# Reading a Nanobody Interface on a Plasmid Stabilization Protein

One tyrosine stands out on this site: it is the only aromatic residue on a surface made mostly of charged and polar side chains. The target is the plasmid stabilization protein from Sulfurovum, and the binder is a nanobody of 114 residues. Both the structures and the verdicts on binding were computed, not measured at the bench.

Target: MTIDKSSRYERDIKKLIKSHTLSREAIEATEQLFIKDPLSPSLRYHQIKCKKDKNRYSITVPNTQYRILITVIGSEAYFNTILNHKSYDRINKDC

Starting binder: QVQLVETGGGLVQPGGSLRLSCTASGFSISGSLLTWYRQAPGKQRELVAVIFRRTGSPNYTDSVRGRFTISRDNTKNMVYLQMNSLKPEDTAVYYCNVDNSESWGQGTQVTVSS

Here is the predicted structure of the unmutated complex.
Amino acid sequence: MTIDKSSRYERDIKKLIKSHTLSREAIEATEQLFIKDPLSPSLRYHQIKCKKDKNRYSITVPNTQYRILITVIGSEAYFNTILNHKSYDRINKDC
Amino acid sequence: QVQLVETGGGLVQPGGSLRLSCTASGFSISGSLLTWYRQAPGKQRELVAVIFRRTGSPNYTDSVRGRFTISRDNTKNMVYLQMNSLKPEDTAVYYCNVDNSESWGQGTQVTVSS
């Protein structure tokens, strides 16, 4: 996989690091694991069933409640945002 | 706040061409992921074309590769989709998006029928 990142994702990551909610190392490890082995069980990579977006996927930051929403086309992925479990459920409820 | 207006749709015969336009307002598109999606009745809205943020490189779904071209004009803050060799299967409402936001325009209808 190759990845690109939204400005929103980059801002979200910066805030989570500043608040000590997630480490930079945990985020970078997740990103590198997705690039090298997207099917690794710890990522829980899967498509989200969404009427308005056939290309919505998610991965988990391993051993945390945080999920990354991803747009996928072929072998290319766009990291849209990182969300806690509650916000993740909300944004995907009526998608 | 992003506002998106899609134009350029219409009725066209198979093999014809259309050029869709997307006017973005509220911010500059130059640093953003730019996408075109389409949605046929009863189907999921699906990505058909993208310009990636970091590389500026285009990509396409297999069903439109070689027929559709995504482009942009940063000075006009516009995104385009040139659609050639149109097929009945391309009939849908087409939507642009910026950074895959949850904000969508009304879309523009493309109908390919003989």

Numbers run sequentially along each chain. The tyrosine is target Tyr78, on a strand beside Glu76 and Asn80. Around it lie an acidic strand residue (Asp4), a helix carrying Arg8 and Glu10, and a lysine-rich loop (residues 50 to 55).

In the starting binder, framework residues Gln44, Arg45, Glu46 and Leu47 lay along that loop. Leu33 in CDR1 packed on Tyr78. In CDR2, Val50 and Phe52 packed on Ile73 and Glu76, while Arg53 and Arg54 sat at Asp4. In CDR3, Asp99, Asn100 and Glu102 faced Tyr78, Thr71, Asn80 and Arg56. This binder was the first incumbent, the design each new variant had to beat.

## 1. p.Val50Ile + p.Phe52Tyr + p.Arg53Thr + p.Arg54Tyr

With p.Val50Ile + p.Phe52Tyr + p.Arg53Thr + p.Arg54Tyr, binding was predicted to weaken greatly, so the incumbent stayed. All four swaps were in CDR2. The old Arg53 did the most there, with a salt bridge to target Glu10 and hydrogen bonds to Asp4, Lys5 and Ser7. The model could not place the variant reliably, so its new contacts are unknown. One likely cost is that threonine, being uncharged, cannot form the salt bridge to Glu10.

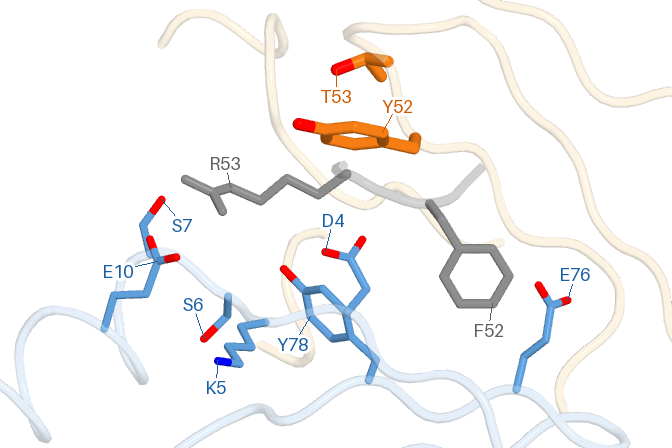
Close-up of p.Arg53Thr and p.Phe52Tyr laid onto the earlier design's pose, with the old side chains gray, the new ones orange, and target residues including Asp4, Glu10, Glu76 and Tyr78 blue. Throughout, dashed lines are the polar contacts of just the one model drawn; the text follows the consensus of the predictions, so the two can differ.

## 2. p.Arg54Ser + p.Asn100Pro

Introduced into the binder, p.Arg54Ser + p.Asn100Pro gave a predicted affinity that was severely compromised, and the incumbent stayed. Arg54, in CDR2, had met target Asp4 through its backbone alone. Asn100, in CDR3, had hydrogen-bonded to Thr71 and Asn80. No dependable placement came back for the variant, so the contacts explain nothing here, and the loss cannot be assigned to either swap.

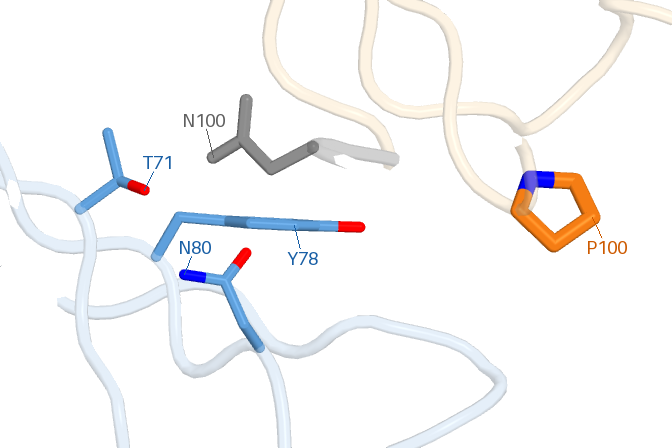
Close-up of p.Asn100Pro laid onto the earlier design's pose, near target Thr71, Tyr78 and Asn80.

## 3. p.Asp99Val + p.Asn100Glu

The p.Asp99Val + p.Asn100Glu variant showed much reduced predicted binding to the target, so it was set aside. These neighbors sit in CDR3. Asp99 had hydrogen-bonded to target Tyr78, and Asn100 to Thr71 and Asn80. Again the modelled placement was too uncertain to read. Valine's side chain cannot hydrogen-bond, so losing the link to Tyr78 probably contributed, though the glutamate may have done harm too.

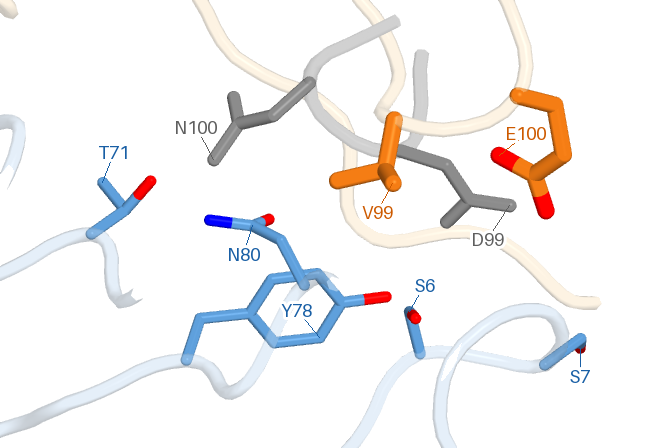
Close-up of p.Asn100Glu and p.Asp99Val laid onto the earlier design's pose, near target Thr71, Tyr78 and Asn80.

## 4. p.Asn100Leu + p.Glu102Leu

With p.Asn100Leu + p.Glu102Leu, binding was predicted to weaken, and the incumbent held its place. This pose could be read. Leu100 still packed on target Asn80 but lost the hydrogen bonds to Thr71 and Asn80. Leu102 still packed on Ile91 but lost the salt bridge that Glu102 had made with Arg56. The likely reason is that greasy leucines kept the packing but could not replace the polar and charged links.

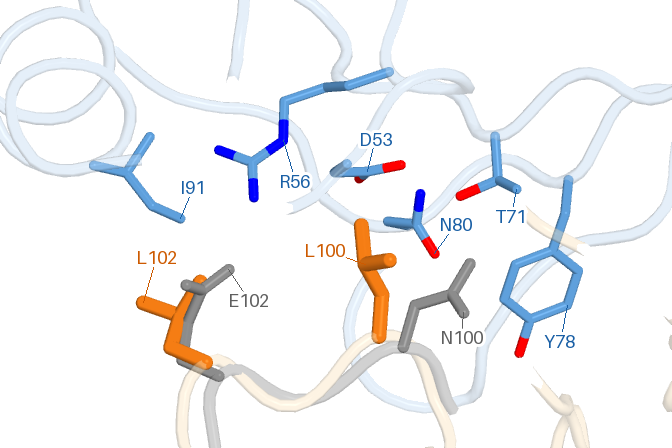
Close-up of p.Asn100Leu and p.Glu102Leu, near target Arg56, Thr71, Asn80 and Ile91.

## 5. p.Val50Ile + p.Phe52Tyr

Introduced into the binder, p.Val50Ile + p.Phe52Tyr gave a predicted affinity that was severely compromised, leaving the incumbent in place. These were two of the four swaps in the first variant, so the pair was costly even without changes at 53 and 54. Tyr52 kept its packing on target Glu76 and added a hydrogen bond to it, while Ile50 lost Val50's contact with Ile73. Arg45 also gained a backbone pairing with Asp53. These contacts do not account for so large a loss.

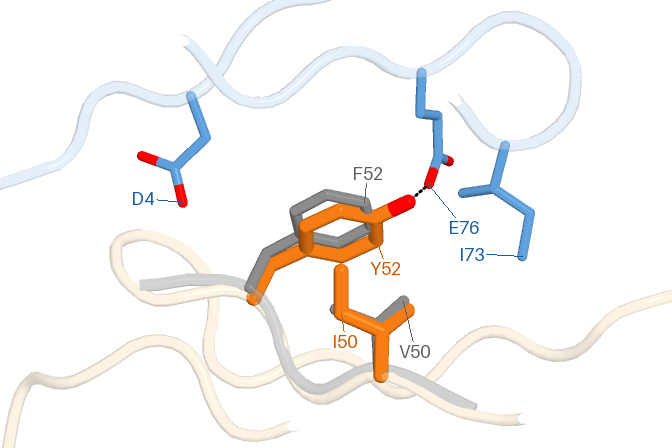
Close-up of p.Phe52Tyr and p.Val50Ile, near target Asp4, Ile73 and Glu76.

## 6. p.Phe52Arg + p.Arg53Gly

The p.Phe52Arg + p.Arg53Gly variant showed much reduced predicted binding to the target, and the incumbent stayed. Arg52 formed a salt bridge with target Asp4 and packed on Tyr78, but Gly53 kept none of Arg53's contacts. Nearby, Arg54 lost its backbone bond to Asp4 and Asp99 its bond to Tyr78, while Gly31 and Asn59 gained hydrogen bonds. Moving the positive charge one position along probably did not make up for losing the salt bridge to Glu10.

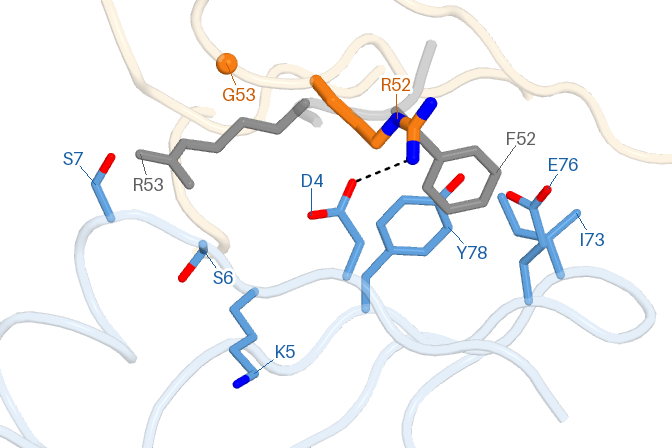
Close-up of p.Phe52Arg and p.Arg53Gly, near target Asp4, Lys5, Ser7, Glu10 and Tyr78.

## 7. p.Phe52Trp + p.Asn100Ser

With p.Phe52Trp + p.Asn100Ser, binding was predicted to improve, and this variant became the incumbent. Phe52 had packed only on target Glu76. Trp52 packed on Ile73, Glu76, Ala77 and Tyr78, and hydrogen-bonded to Glu76. Ser100 kept the contacts of Asn100 with Thr71 and Asn80, while Val50 lost its packing on Ile73. The larger aromatic ring may have helped by covering more surface, but the two swaps were not tested apart.

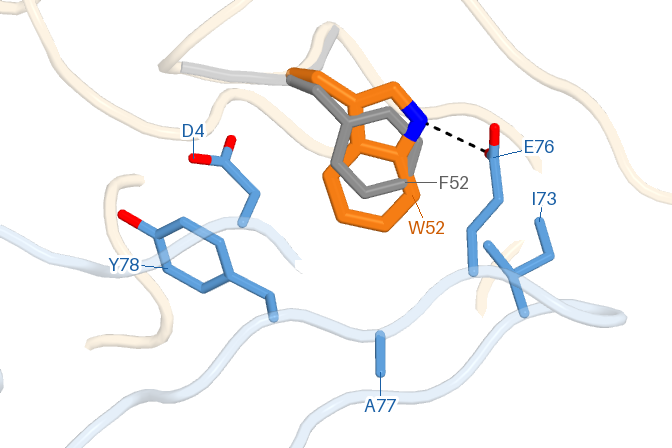
Close-up of p.Phe52Trp, near target Asp4, Ile73, Glu76, Ala77 and Tyr78.

## 8. p.Leu33Trp + p.Trp52Phe + p.Arg54Ser + p.Ser100Gly

Introduced into the binder, p.Leu33Trp + p.Trp52Phe + p.Arg54Ser + p.Ser100Gly gave a predicted affinity that was severely compromised, so none of the four was kept. Trp33 still packed on target Tyr78. Phe52 touched Asp4 and Glu76 but lost Ile73, Ala77 and Tyr78. Ser54 added a side-chain hydrogen bond to Asp4. Gly100 had only a marginal contact with Asn80. With no side chain, glycine could not keep serine's hydrogen bonds, which may be part of the cost.

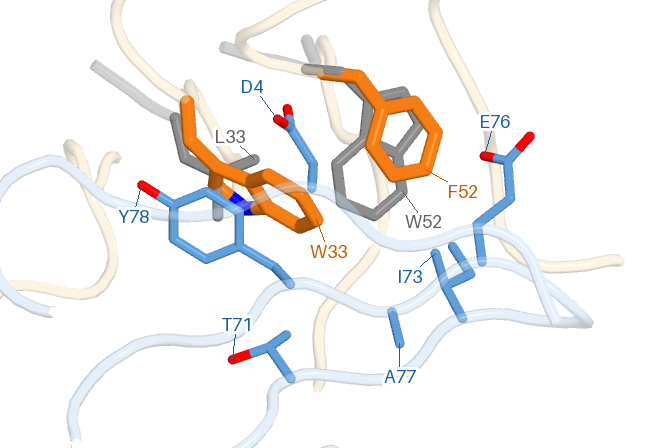
Close-up of p.Trp52Phe and p.Leu33Trp, near target Asp4, Ile73, Glu76, Ala77 and Tyr78.

## 9. p.Leu33Tyr + p.Trp52Phe

The p.Leu33Tyr + p.Trp52Phe variant showed essentially unchanged predicted binding to the target, so the incumbent, with Leu33 and Trp52, was retained. Tyr33 packed on target Tyr78 as Leu33 had. Phe52 again gave up Ile73, Ala77 and Tyr78 but reached Asp4. In CDR3, Asp99 lost its bond to Tyr78, and Ser100 its bond to Thr71 and its packing on Asn80. On contacts alone a loss might have been expected, and they do not show what offset it.

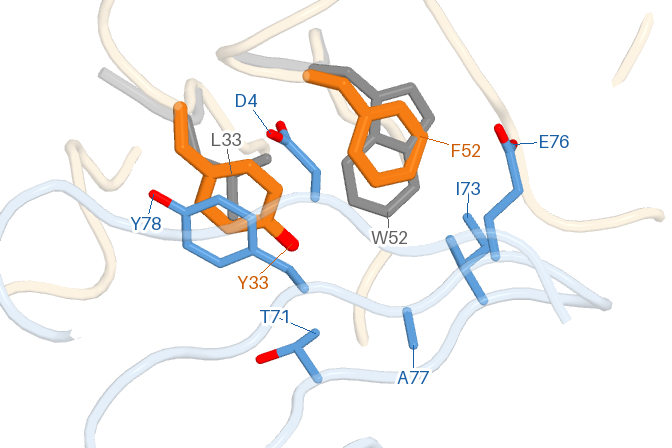
Close-up of p.Trp52Phe and p.Leu33Tyr, near target Asp4, Ile73, Glu76, Ala77 and Tyr78.

## 10. p.Leu33Tyr + p.Arg54Ser

With p.Leu33Tyr + p.Arg54Ser, binding was predicted to improve, and both swaps were carried forward in a new incumbent. Tyr33 kept the packing on target Tyr78. Ser54 kept the backbone bond to Asp4 and added one from its side chain, and Trp52 now packed on Asp4 too. Ser100 lost its bond to Thr71 and its packing on Asn80. A short hydroxyl side chain probably suited the acidic Asp4, though the gain belongs to the pair.

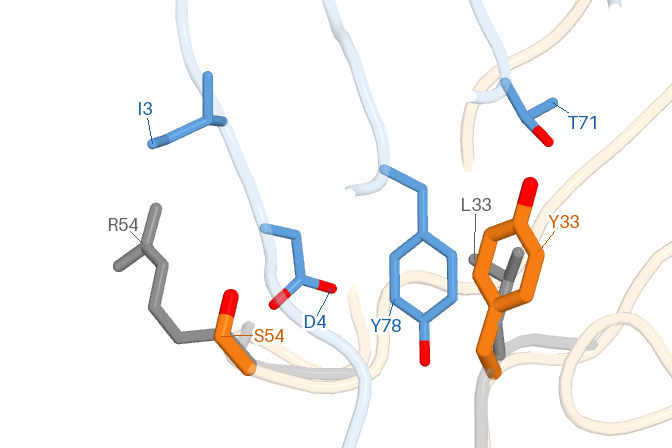
Close-up of p.Arg54Ser and p.Leu33Tyr, near target Asp4, Thr71 and Tyr78.

## 11. p.Tyr33Arg + p.Ser54Gly

Introduced into the binder, p.Tyr33Arg + p.Ser54Gly gave a predicted affinity that was severely compromised, and the incumbent stayed. Tyr33 had packed on target Tyr78, and Ser54 had bonded to Asp4 through both backbone and side chain. The variant's pose was too uncertain to show what replaced them. Glycine has no side chain to bond with Asp4, which probably hurt, but the arginine at 33 is equally open to suspicion.

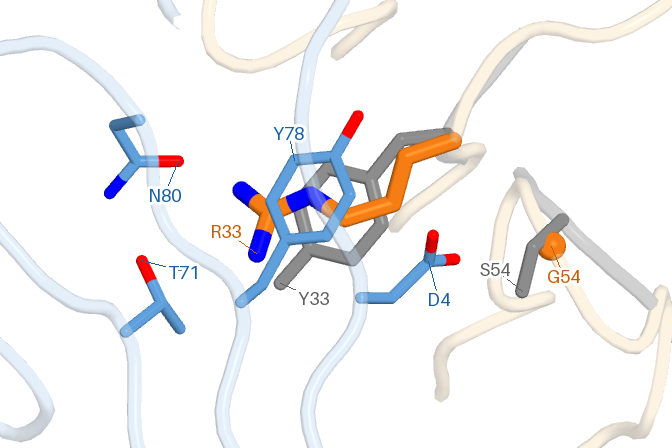
Close-up of p.Tyr33Arg and p.Ser54Gly, near target Asp4, Thr71, Tyr78 and Asn80.

## 12. p.Trp52Ile + p.Arg53His + p.Ser54Asn + p.Asn59His

The p.Trp52Ile + p.Arg53His + p.Ser54Asn + p.Asn59His variant showed much reduced predicted binding to the target, so the incumbent survived. Four CDR2 contact residues changed at once: Trp52 on Glu76 and its neighbors, Arg53 at Glu10, Ser54 at Asp4, and Asn59, which had hydrogen-bonded to Glu76. The model settled on no trustworthy pose. Isoleucine lacks an aromatic ring, a plausible part of the cost, but the four effects cannot be separated.

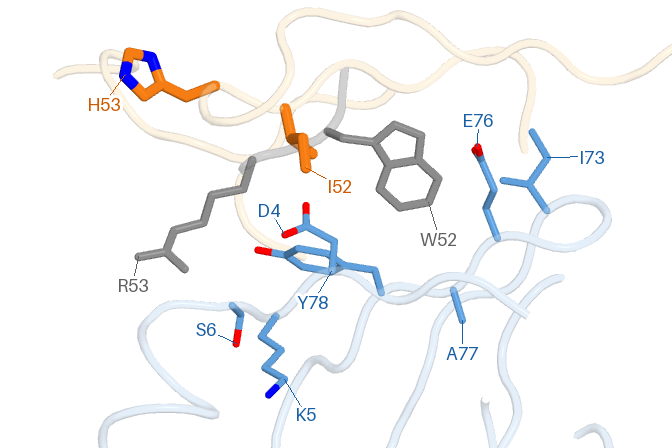
Close-up of p.Trp52Ile and p.Arg53His laid onto the earlier design's pose, near target Asp4, Lys5, Glu76 and Tyr78.

## 13. p.Ser28Thr + p.Trp52Phe + p.Pro58Thr + p.Ser100Pro

With p.Ser28Thr + p.Trp52Phe + p.Pro58Thr + p.Ser100Pro, binding was predicted to improve, and all four swaps entered the new incumbent. Positions 28 and 58 had no steady target contact before or after. Phe52 kept Asp4, Glu76 and Tyr78 but lost Ile73, Ala77 and the bond to Glu76. Pro100 exchanged serine's bond to Asn80 for a backbone bond to Arg56. Glu102 left Ile91 and formed a salt bridge with Arg8, an attraction of opposite charges that may have helped.

Ser54 and Pro100, which had fared badly together in the second variant, now sat in the incumbent. Only residues 28, 33 and 58 differed between the two designs, a reminder that a swap's effect depends on its surroundings.

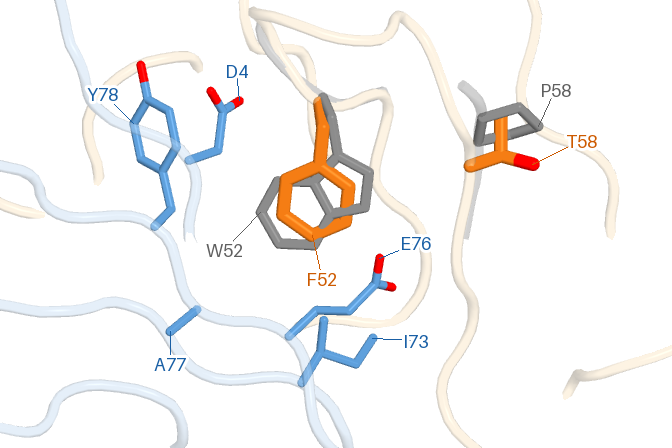
Close-up of p.Trp52Phe and p.Pro58Thr, near target Asp4, Ile73, Glu76, Ala77 and Tyr78.

## 14. p.Tyr33Lys + p.Phe52Gly

Introduced into the binder, p.Tyr33Lys + p.Phe52Gly gave a predicted affinity that was severely compromised, and the incumbent stayed. Tyr33 had packed on target Tyr78, and Phe52 on Asp4, Glu76 and Tyr78. No reliable pose emerged. The variant removed two aromatic rings from around Tyr78, which is the likeliest reason, although neither swap was tried alone.

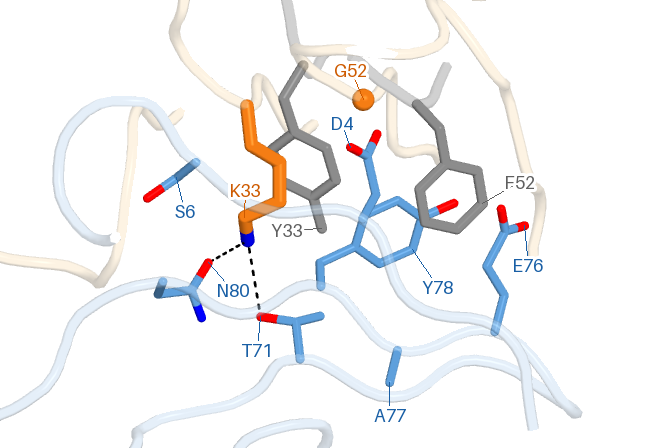
Close-up of p.Tyr33Lys and p.Phe52Gly, near target Asp4, Glu76, Ala77 and Tyr78.

## 15. p.Arg53Tyr + p.Ser101Tyr

The p.Arg53Tyr + p.Ser101Tyr variant showed reduced predicted binding to the target, so the incumbent remained. In CDR3, Tyr101 packed on target Arg56, Leu69, Asn80, Thr81 and Ile91 and hydrogen-bonded to Asn80, where Ser101 had bonded to Arg8 and packed on Ile91. In CDR2, Tyr53 made no steady contact, and Ser54 lost both bonds to Asp4. The broad new packing probably could not repay the loss of Arg53's charge near Glu10.

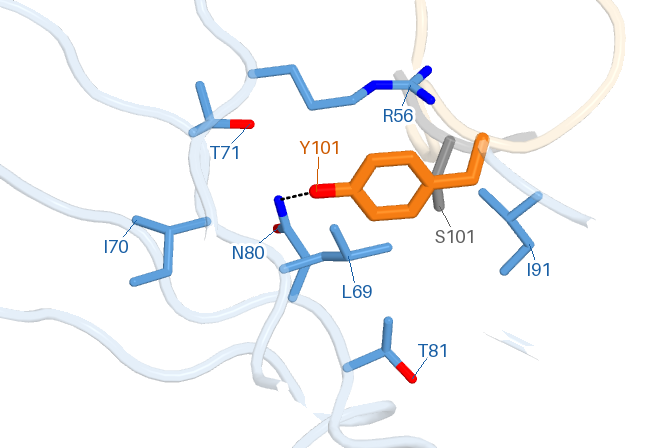
Close-up of p.Ser101Tyr, near target Arg56, Leu69, Asn80, Thr81 and Ile91.

## 16. p.Tyr33Asn + p.Ser54Pro

With p.Tyr33Asn + p.Ser54Pro, binding was predicted to weaken greatly, and the incumbent was kept. Asn33 still packed on target Tyr78, but without an aromatic ring. Pro54 lost both of serine's bonds to Asp4 and touched nothing steadily. Proline's side chain has no group to hydrogen-bond with Asp4, a probable contributor, though the change at 33 may have added to the damage.

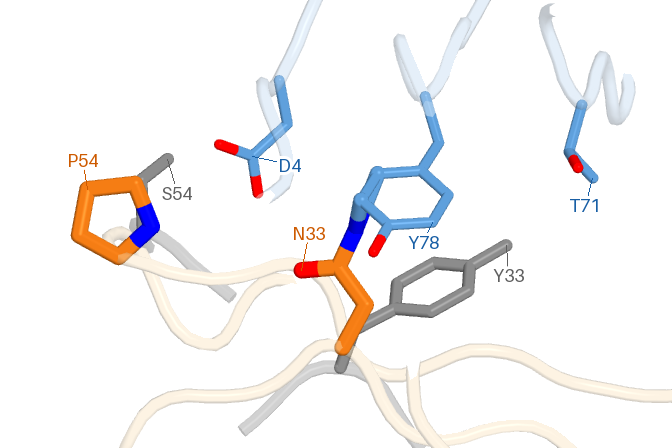
Close-up of p.Tyr33Asn and p.Ser54Pro, near target Asp4, Thr71 and Tyr78.

## 17. p.Ser54Tyr + p.Asp99Leu

Introduced into the binder, p.Ser54Tyr + p.Asp99Leu gave a predicted affinity that was severely compromised, leaving the incumbent in place. Tyr54 left target Asp4 to pack on and hydrogen-bond to Glu10. Leu99 packed on Thr71, but Asp99 had held a salt bridge with Arg8. Tyr33 gained bonds to Lys5 and Ser6, while Arg53 lost its backbone bond to Asp4. Uncharged leucine could not pair with Arg8, which probably mattered, but the pair cannot be split.

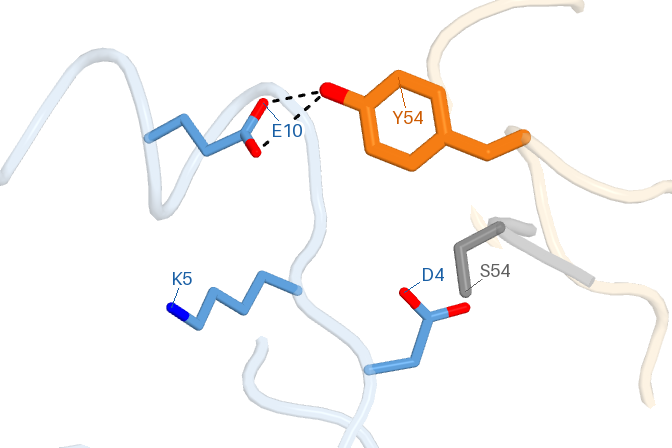
Close-up of p.Ser54Tyr, near target Asp4, Lys5 and Glu10.

## 18. p.Ser54Thr + p.Pro100Arg

The p.Ser54Thr + p.Pro100Arg variant showed essentially unchanged predicted binding to the target, so the incumbent was not replaced. Thr54 kept both of serine's bonds to Asp4. Arg100 formed a salt bridge with Asp53 and packed on Asn80, but it also lay close to Arg56, which has the same charge. Glu102 moved its salt bridge from Arg8 back to Arg56. The attraction to Asp53 may have been offset by the repulsion near Arg56.

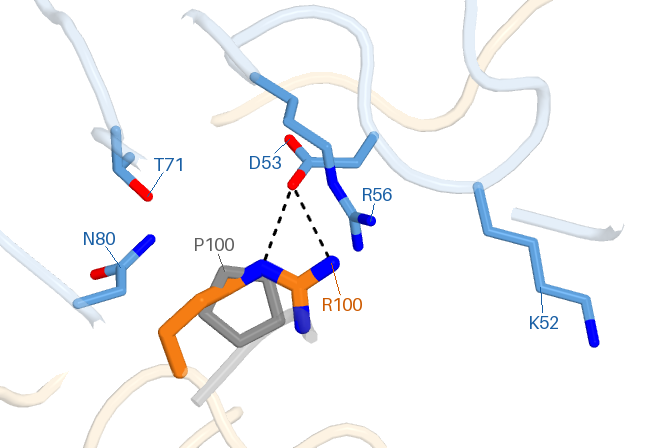
Close-up of p.Pro100Arg, near target Asp53, Arg56, Thr71 and Asn80.

## The design that remained

The best design overall was the variant from trial 13. It was predicted to bind far better than the starting binder, with a confidently modelled interface. It differed from the start by p.Ser28Thr + p.Leu33Tyr + p.Arg54Ser + p.Pro58Thr + p.Asn100Pro. Position 52 had gone from phenylalanine to tryptophan and back.

Final binder: QVQLVETGGGLVQPGGSLRLSCTASGFTISGSYLTWYRQAPGKQRELVAVIFRSTGSTNYTDSVRGRFTISRDNTKNMVYLQMNSLKPEDTAVYYCNVDPSESWGQGTQVTVSS

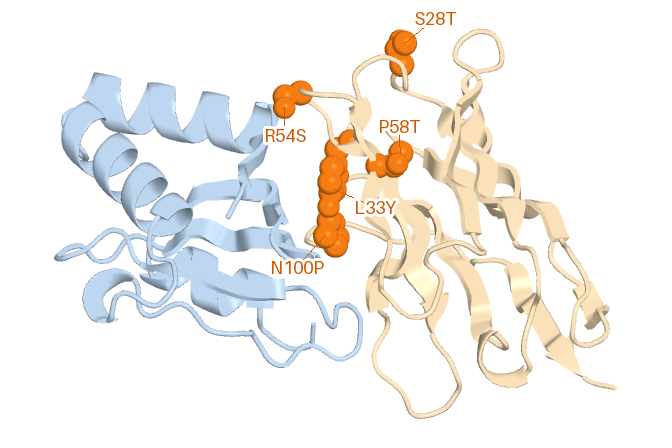
The whole final complex, with the target pale blue, the binder pale orange, and the side chains that differ from the start shown as orange spheres.

## What this target wants from a binder

Most swaps were tried in company, so these lessons describe what the predictions favored, not proven rules.

Around target Tyr78 and Glu76, they favored aromatic residues. Position 52 did well with phenylalanine or tryptophan, while variants with tyrosine, arginine, isoleucine or glycine there all lost. Tyrosine at 33 belonged to the best design, but touching Tyr78 was not enough: variants with tryptophan or asparagine at 33 kept that contact and still fared much worse. Arginine and lysine there did no better.

Near Asp4 and Glu10, arginine at 53 looked most valuable. Every variant that replaced it, with threonine, glycine, histidine or tyrosine, was predicted to bind worse. Position 54 favored a small hydroxyl side chain, serine or threonine, that could bond to Asp4. Variants with glycine, proline, asparagine or tyrosine there lost heavily.

Facing Arg8 and Arg56, the predictions favored acids at 99 and 102, and the variants that put greasy residues there lost. Position 100 was less strict: serine, proline and arginine each appeared in a variant that held or gained, whereas glutamate, leucine and glycine appeared only in losing ones. Proline's early failure shows that even this depended on context.

Asn59, bonded to Glu76, was changed only once, among four swaps, so its importance is uncertain. Framework residues 44 to 47, which run along the lysine-rich loop, were never changed. Keeping them is the cautious choice, not a tested one.

Above all, the predictions warned against trading a well-matched charge or hydrogen bond for sheer contact area.